User: The target is a helix-turn-helix transcriptional regulator from Methylobacterium, possibly just one domain of it: MDIELAARQLEALGNPTRLKVYRALAGAGREGLPVGELQRRVGIPASTLSHHLRRLIETGLAVQERQATTLLSRAVQPAMRSLVAFLAEGCGVD

The starting binder is an antibody Fv: VH: QVQLQQSGADLVRPGASVKLSCTASGFTITDYPMHWVKQRPEQGLEWIGRIDPKNGNTKYAPKFQDKATLTADTSSNTAYLQLSSLTSEDTAVYYCGRGFKLDSWGQGTTLTVSS VL: DIVMTQSQKLMSTSVGDRVSITCKASQIIIAMVAWYQQKPGQSPKPLIYLIDERQTGVPDRFTGSGSGTDFTLTINNVQSDDLADYFCLQNEDSPATFGAGTKLELK

Predicted starting complex, target first:
């Protein structure tokens, strides 16, 4: 994993609200969550949620896709595995 | 609308240097590492390197380490690829791309090194 | 360097077929595999990133799959607009490396 990407992913996760967003998405699995359900779970305004999701999406930790009239968000598990593997091997955390 | 606009085609002599530009619109380049890719018809796509404009840190493929220099100007939202000591092997199309996804590509710049 | 091998340089198909384009890595790749489509005179068009995530605007008949060293781009219900070159990319380990490409043509 490129260290610059890893640093940007850690910066994206280094916010309590974004960490709550990520964990809610990860807990929902491949089905993901509609934006309204995610908003309710995290307890933040829609515009605030949109900004946090964008930060996660830019680094590849989350994706958002429209299915008909529904906007679904989900965590990208392989991206998190790559980050965890990088940290464990390169940073002496094993 | 995310777009990467590259500088126009260039014809240069062997031994010269050239600086190619890639100007972003619809996003701020400090939000993404910027990548450069070389394409020749029979050799395919080759990754040159990337720069993170947020901090100026670069990484190069080994074969381009002494050929290419990546810079960025955040005030003009522009990334640059400088190629030195040009030879006929540098004749190619050069692309810039956004982020690790390479989810946006410039239109390409054709460089011709004429002996 | 990780070598990405696309063993088939040319594949012939018919409209409506399902085709699978393979890419084999010389080392294990955890996540950072992408696929691109390129037509003559055009820049590469992103299709897939992170093994199986479709880029925005890519039809769902394009799917990515694989793990370890073996990765596949599958095109279901091939259309004439899909006749192009296809490249895999790994960006897991530096330097990033591309496969040599697979040309898809109509038969």
């Amino acid at each position: 994993m490129d260290i610059e990407l890893a640093a940007r992913q850690l910066e994206a996760l280094g916010n309590p609200t974004r960490l709550k967003v990520y964990r809610a998405l990860a807990g929902a699995g491949r089905e993901g969550l509609p934006v309204g359900e995610l908003q309710r779970r995290v307890g933040i305004p829609a515009s605030t949620l949109s900004h946090h999701l964008r930060r996660l999406i830019e680094t590849g930790l989350a994706v958002q896709e429209r299915q008909a009239t529904t906007l679904l968000s989900r965590a990208v598990q392989p991206a998190m595995r790559s980050l965890v593997a990088f940290l464990a091997e390169g940073c002496g955390v094993d | 609308q995310v777009q990467l606009q590259q500088s126009g085609a260039d014809l240069v002599r062997p031994g010269a240097s050239v600086k190619l530009s890639c100007t972003a619109s619809g996003f701020t380049i400090t939000d993404y590492p910027m990548h450069w890719v070389k394409q020749r018809p029979e050799q395919g796509l080759e990754w040159i390197g990337r720069i993170d404009p947020k901090n100026g840190n670069t990484k190069y493929a080994p074969k381009f380490q002494d050929k290419a220099t990546l810079t960025a100007d955040t005030s003009s939202n522009t990334a640059y690829l400088q190629l030195s000591s040009l030879t006929s092997e540098d004749t190619a199309v050069y692309y810039c791309g956004r982020g690790f996804k390479l989810d946006s590509w410039g239109q390409g710049t054709t460089l011709t090194v004429s002996s | 360097d990780i070598v990405m091998t696309q063993s088939q340089k040319l594949m012939s198909t018919s409209v409506g077929d399902r085709v699978s384009i393979t890419c084999k890595a010389s080392q294990i790749i955890i996540a950072m595999v992408a696929w691109y489509q390129q037509k003559p005179g055009q820049s590469p068009k992103p299709l897939i990133y992170l093994i199986d995530e479709r880029q925005t605007g890519v039809p769902d008949r394009f799917t990515g799959s694989g793990s370890g060293t073996d990765f596949t781009l599958t095109i279901n219900n091939v259309q004439s607009d899909d006749l192009a070159d296809y490249f895999c990319l790994q960006n897991e380990d530096s330097p990033a490396t591309f496969g040599a490409g697979t040309k898809l043509e109509l038969k």

Where does it sit on the target?

Reply: The heavy chain (HC) meets the target's N-terminal region at Asp2, Glu4, Leu5, Arg8 and Glu11, and reaches Ile57 to Gly60. The light chain (LC) shares target Leu5 and Gly60, and extends to Met1, Val63, Arg74 and the helix around Pro78 to Ser82. Binder residues carry an HC or LC label here, numbered sequentially along each chain. All structures and binding effects are computed predictions, not experimental measurements.

User: What does LC p.Tyr49Trp do?

Reply: Predicted affinity falls sharply, so the starting design remains the parent, the best design so far and the base for each mutant. LC Tyr49 is a framework residue resting against target Val63. With tryptophan, the antibody has no reliable placement, perhaps because the larger ring does not fit.

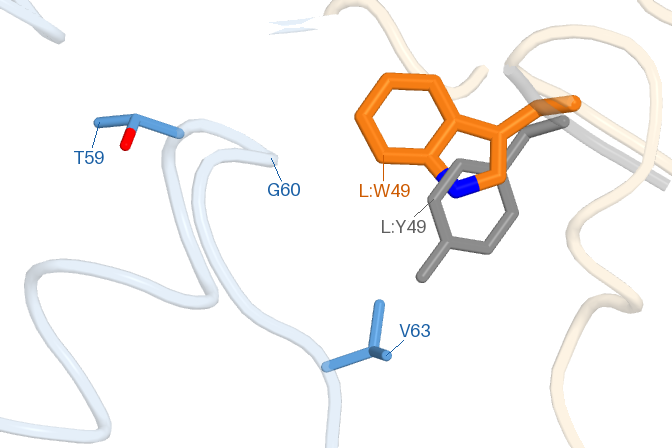
LC p.Tyr49Trp, with the old side chain in gray, the new one in orange, and target Thr59, Gly60 and Val63 in blue. Here and below, any dashes link polar atoms that lie close in one sampled model; the description keeps to bonds found in a majority of the models.

User: And HC p.Arg50Leu + HC p.Phe100Ile?

Reply: This mutant ranks far worse than the parent. HC Arg50 in CDR-H2 forms a salt bridge with target Asp2 and lies against Glu4, while HC Phe100 in CDR-H3 covers target Leu5, Thr59 and Gly60. The replacements remove a complementary charge and a broad aromatic surface. Either loss could matter, and the mutant's binding geometry is uncertain.

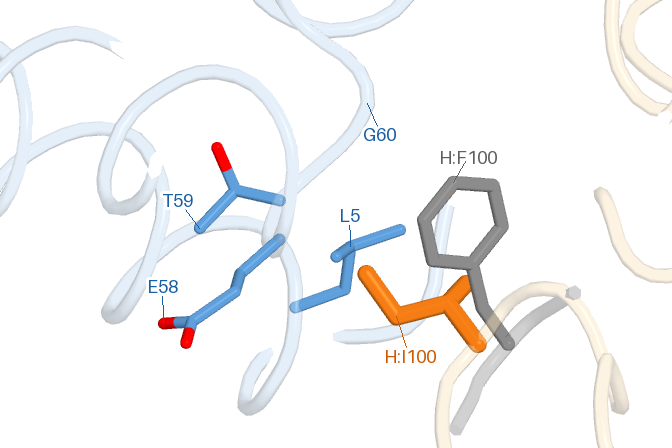
HC p.Phe100Ile overlaid on the parent's pose, with target Leu5, Glu58, Thr59 and Gly60.

User: How about HC p.Arg50Asn + LC p.Asp52Thr?

Reply: It is a much poorer predicted binder, with no dependable model of the complex. Asparagine is short and neutral, so it cannot reproduce the salt bridge to target Asp2. LC Asp52 in CDR-L2 only grazes target Arg30 in the parent. Both mutants lacking HC Arg50 fare badly, which suggests its charge matters, though neither isolates it.

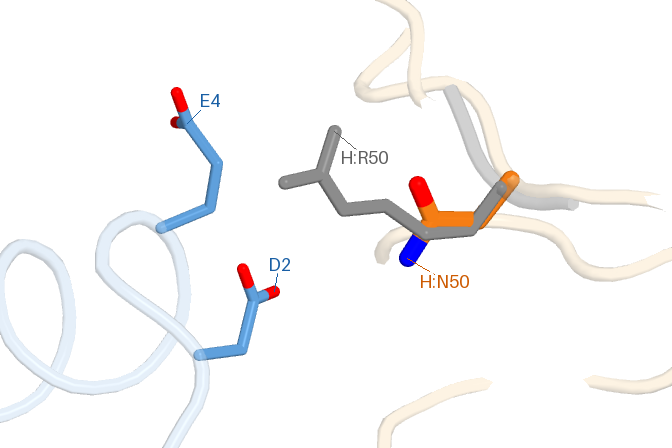
HC p.Arg50Asn with target Asp2 and Glu4.

User: What happens with HC p.Lys54Arg?

Reply: Predicted affinity rises, and this mutant becomes the parent. The CDR-H2 lysine forms a salt bridge with target Glu11. Arginine keeps that bridge and also packs against target Arg8. This brings positive charges close together, but the flat guanidinium group offers more packing surface, which plausibly outweighs the repulsion.

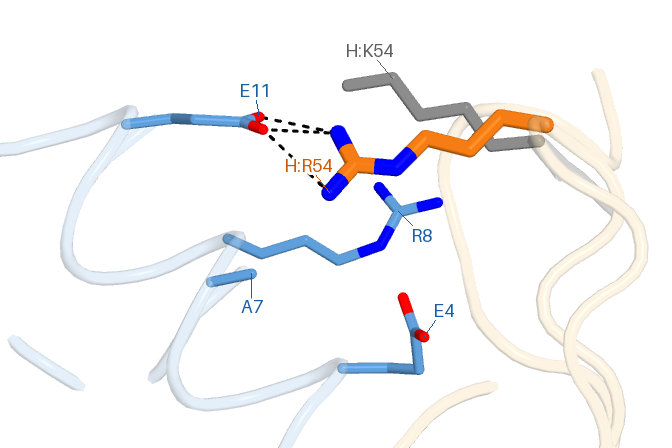
HC p.Lys54Arg with target Glu4, Ala7, Arg8 and Glu11.

User: What about HC p.Lys101Ile + LC p.Met32Asp?

Reply: The pair ranks far below the new parent. HC Lys101 in CDR-H3 donates a hydrogen bond to the backbone of target Ile57, which an isoleucine side chain cannot do. LC Met32 in CDR-L1 touches target Leu5, a hydrophobic neighbor ill suited to aspartate. Both changes look unfavorable, but no trustworthy structure emerges to show their effects.

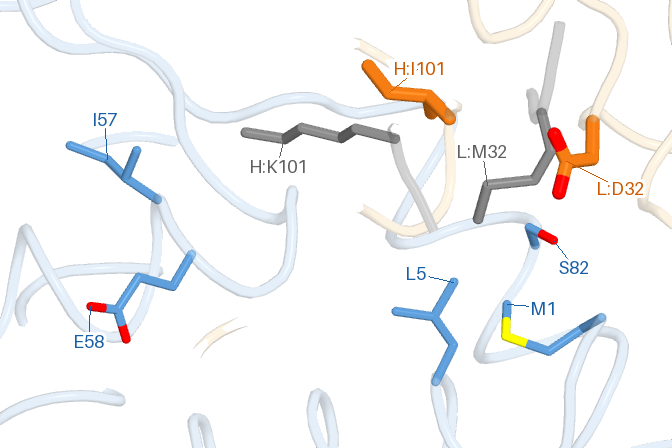
HC p.Lys101Ile + LC p.Met32Asp with target Met1, Leu5, Ile57, Glu58 and Ser82.

User: How does LC p.Glu92Ile fare?

Reply: Predicted affinity falls steeply, and the binding mode is unresolved. In the parent, LC Glu92 in CDR-L3 hydrogen-bonds to target Ser82 and, backbone to backbone, to target Met1. Isoleucine could in principle keep a backbone bond, so its nonpolar, beta-branched side chain may be what suits this spot poorly.

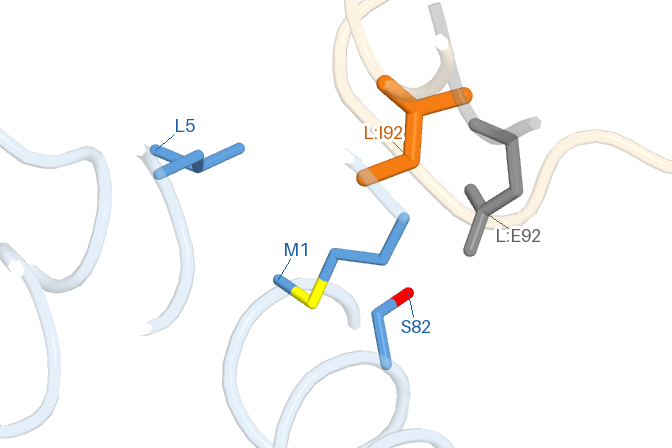
LC p.Glu92Ile with target Met1, Leu5 and Ser82.

User: And LC p.Ile30Thr + LC p.Glu53Ile?

Reply: That gives a far poorer predicted binder. LC Ile30 in CDR-L1 leans on target Arg81 and Ser82, while LC Glu53 in CDR-L2 contacts target Val63 and forms a salt bridge with Arg74. Threonine offers less hydrophobic surface, and isoleucine cannot pair with a charge. The mutant cannot be placed with confidence, and either replacement may be responsible.

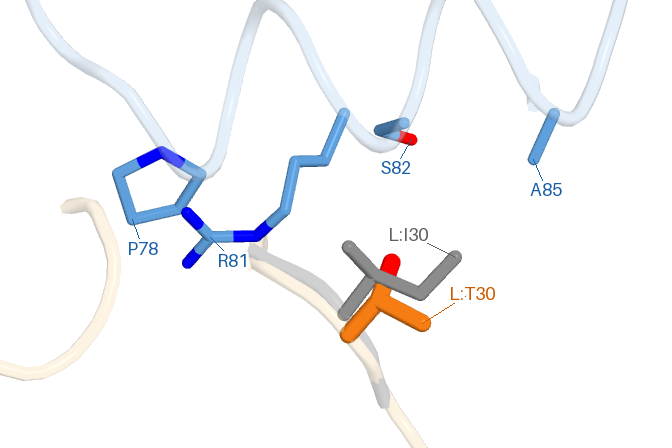
LC p.Ile30Thr with target Pro78, Arg81, Ser82 and Ala85.

User: What comes of HC p.Pro33Trp + HC p.Asp52His?

Reply: It ranks much worse and yields no convincing complex. Both original residues engage target Arg8: HC Pro33 in CDR-H1 by packing, HC Asp52 in CDR-H2 through a salt bridge. Tryptophan adds considerable bulk and histidine removes the negative charge, so together they probably disrupt the space around that arginine.

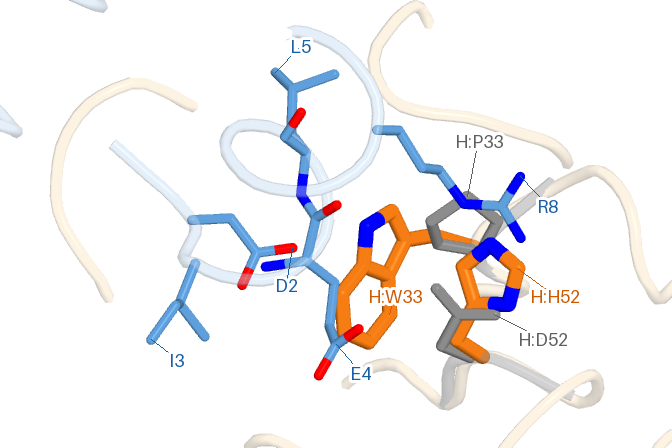
HC p.Pro33Trp + HC p.Asp52His overlaid on the parent's pose, with target Asp2, Glu4, Leu5 and Arg8.

User: What about HC p.Arg54Asn + LC p.Met32Phe?

Reply: Predicted affinity falls, so the parent stays. HC Asn54 loses the salt bridge to target Glu11 and only brushes Arg8. LC Phe32 keeps the contact with target Leu5 and adds Met1. The extra packing may fail to repay the lost bridge, although phenylalanine's effect alone is unknown.

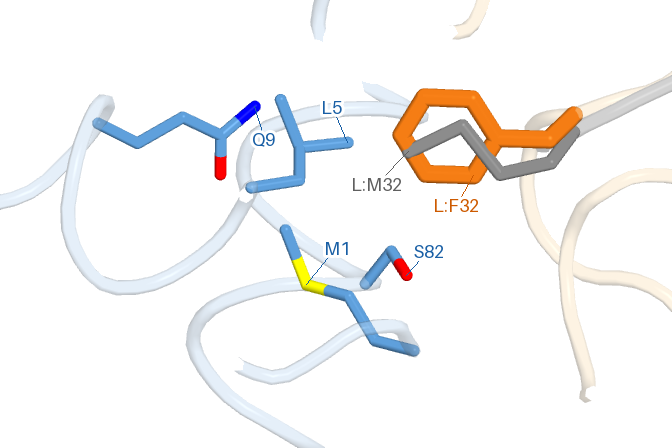
LC p.Met32Phe with target Met1, Leu5, Gln9 and Ser82.

User: How does HC p.Tyr32His + LC p.Glu92Gln fare?

Reply: This is a better predicted binder, and both replacements pass into the parent. HC Tyr32 in CDR-H1 lies against target Glu58, whereas histidine gives that up and just skims target Arg8. LC Gln92 keeps the backbone bond to target Met1 but loses the hydrogen bond to Ser82. These contacts do not explain the gain, and neither replacement can be credited alone. Unlike isoleucine, glutamine preserves glutamate's shape and polarity, which may matter more at LC 92 than charge.

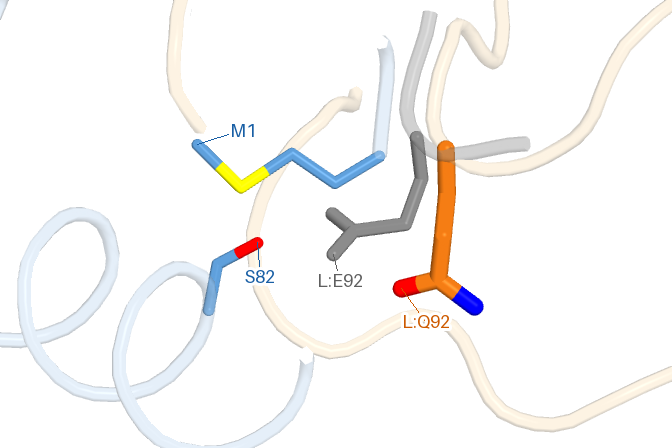
LC p.Glu92Gln with target Met1 and Ser82.

User: And HC p.Thr30Ile + HC p.Asn57Met?

Reply: Against the updated parent, it ranks far worse. HC 30 in CDR-H1 bonds to target Arg8 through its backbone, and isoleucine preserves that. In CDR-H2, the hydrogen bond from HC Asn57 to target Glu4 gives way to simple packing by methionine. Depriving a carboxylate of a polar partner is a likely cost, though HC Ile30 may contribute too.

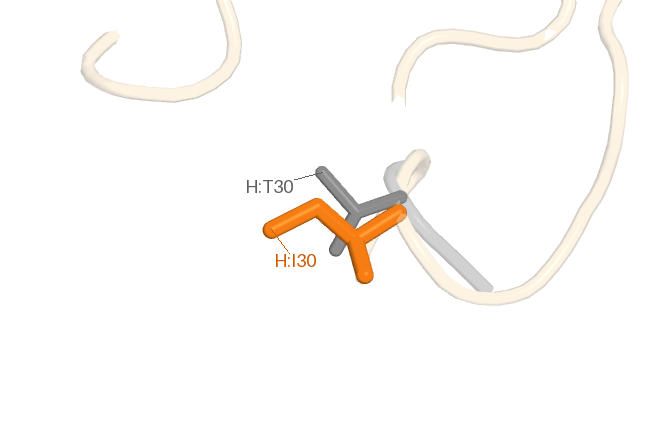
HC p.Thr30Ile, with no target residue near enough to be drawn.

User: What does HC p.Asp52Asn + LC p.Ile30Pro do?

Reply: Predicted affinity falls a long way, leaving the antibody's position uncertain. Asparagine would ease the repulsion between HC Asp52 and nearby target Glu4, but it sacrifices the salt bridge to target Arg8. Proline could reshape CDR-L1 where it meets target Arg81 and Ser82. Together with the earlier histidine mutant, this hints that HC 52 needs its charge, without proving it.

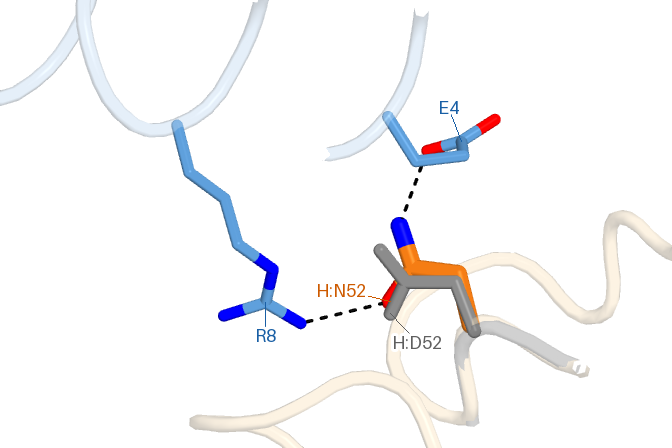
HC p.Asp52Asn with target Glu4 and Arg8.

User: How about LC p.Ile30Leu + LC p.Asp52Glu?

Reply: The mutant ranks better and takes over as parent. LC Leu30 stays against target Ser82 but no longer packs against Arg81. LC Asp52 has no consistent target contact in the previous parent, whereas glutamate, one methylene longer, forms a salt bridge with target Arg30. LC Gln92 also gains a hydrogen bond to target Ser82. The longer reach is an appealing explanation, but the replacements are not tested separately.

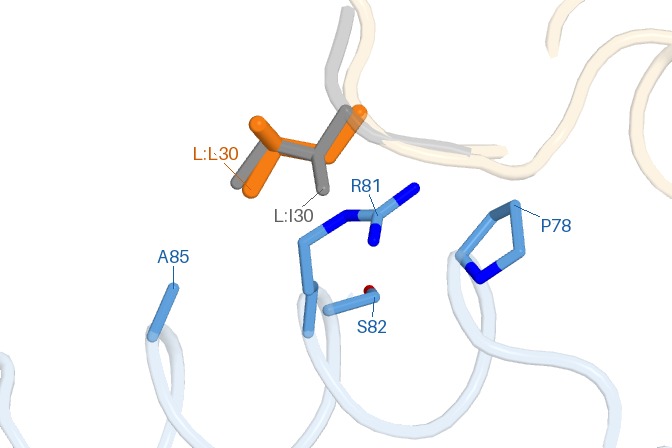
LC p.Ile30Leu with target Pro78, Arg81, Ser82 and Ala85.

User: What happens with HC p.Asn57Val + HC p.Phe100Lys?

Reply: A much poorer predicted binder results, with no credible docked arrangement. Valine cannot supply asparagine's hydrogen bond to target Glu4, and lysine puts a charge where phenylalanine covers target Leu5, Thr59 and Gly60. Both positions also feature in earlier large losses, though always alongside another replacement.

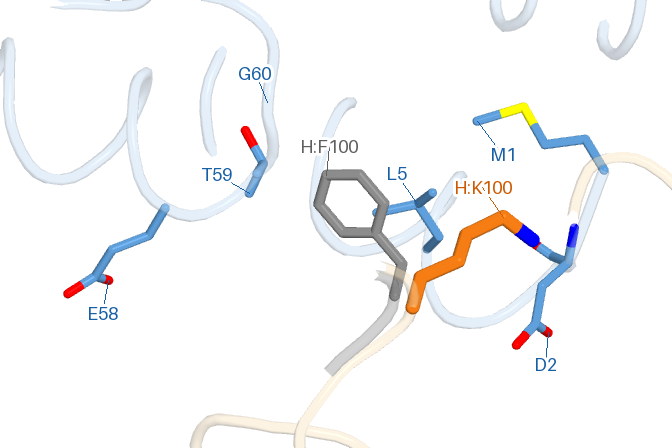
HC p.Phe100Lys overlaid on the parent's pose, with target Leu5, Glu58, Thr59 and Gly60.

User: And HC p.Asn55Asp?

Reply: Predicted affinity is essentially unchanged, and the parent is kept. HC Asn55 in CDR-H2 hydrogen-bonds to target Glu4. Aspartate instead sets a like charge beside it, and HC Asn57 shifts from hydrogen bonding with that glutamate to packing against it. These changes look unfavorable, so the contacts do not account for the neutral result. They also caution against blaming the HC 57 mutants' losses solely on that hydrogen bond.

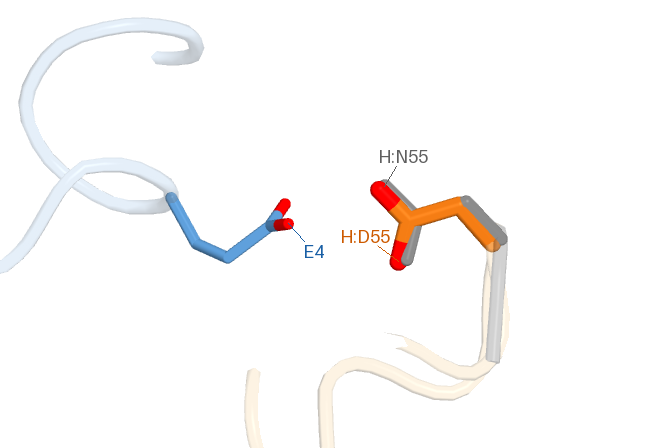
HC p.Asn55Asp with target Glu4.

User: Which design is best overall?

Reply: The current parent, which ranks far better than the start. It carries HC p.Tyr32His + HC p.Lys54Arg + LC p.Ile30Leu + LC p.Asp52Glu + LC p.Glu92Gln, and its interface is predicted with confidence.

Its sequence is: VH: QVQLQQSGADLVRPGASVKLSCTASGFTITDHPMHWVKQRPEQGLEWIGRIDPRNGNTKYAPKFQDKATLTADTSSNTAYLQLSSLTSEDTAVYYCGRGFKLDSWGQGTTLTVSS VL: DIVMTQSQKLMSTSVGDRVSITCKASQIILAMVAWYQQKPGQSPKPLIYLIEERQTGVPDRFTGSGSGTDFTLTINNVQSDDLADYFCLQNQDSPATFGAGTKLELK

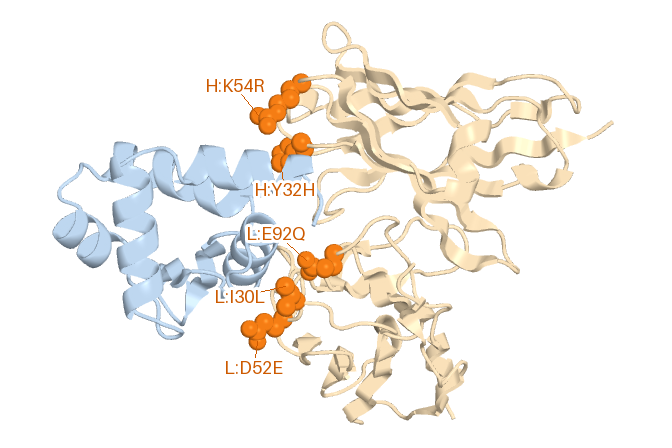
The final complex, with the target in pale blue, the binder in pale orange, and side chains that differ from the start as orange spheres.

User: What does this target want from a binder?

Reply: The predictions favor complementary charges around a hydrophobic patch. On the heavy chain, that means Arg50 facing target Asp2, Asp52 facing target Arg8, and Arg54 facing target Glu11, where arginine in place of lysine is the only gain shown in isolation. On the light chain, Glu52 and Glu53 pair with target Arg30 and Arg74.

Around target Leu5, they favor aromatic HC Phe100 and nonpolar LC Met32, with an aliphatic residue such as LC Leu30 against target Ser82. Polar side chains appear to suit HC 57 near target Glu4, HC 101 near the backbone of target Ile57, and LC 92 near target Met1 and Ser82.

They disfavor tryptophan at LC 49 and isoleucine at LC 92. With less certainty, since the evidence comes from paired replacements, they also argue against removing salt bridges, crowding target Arg8, or placing a charge against target Leu5.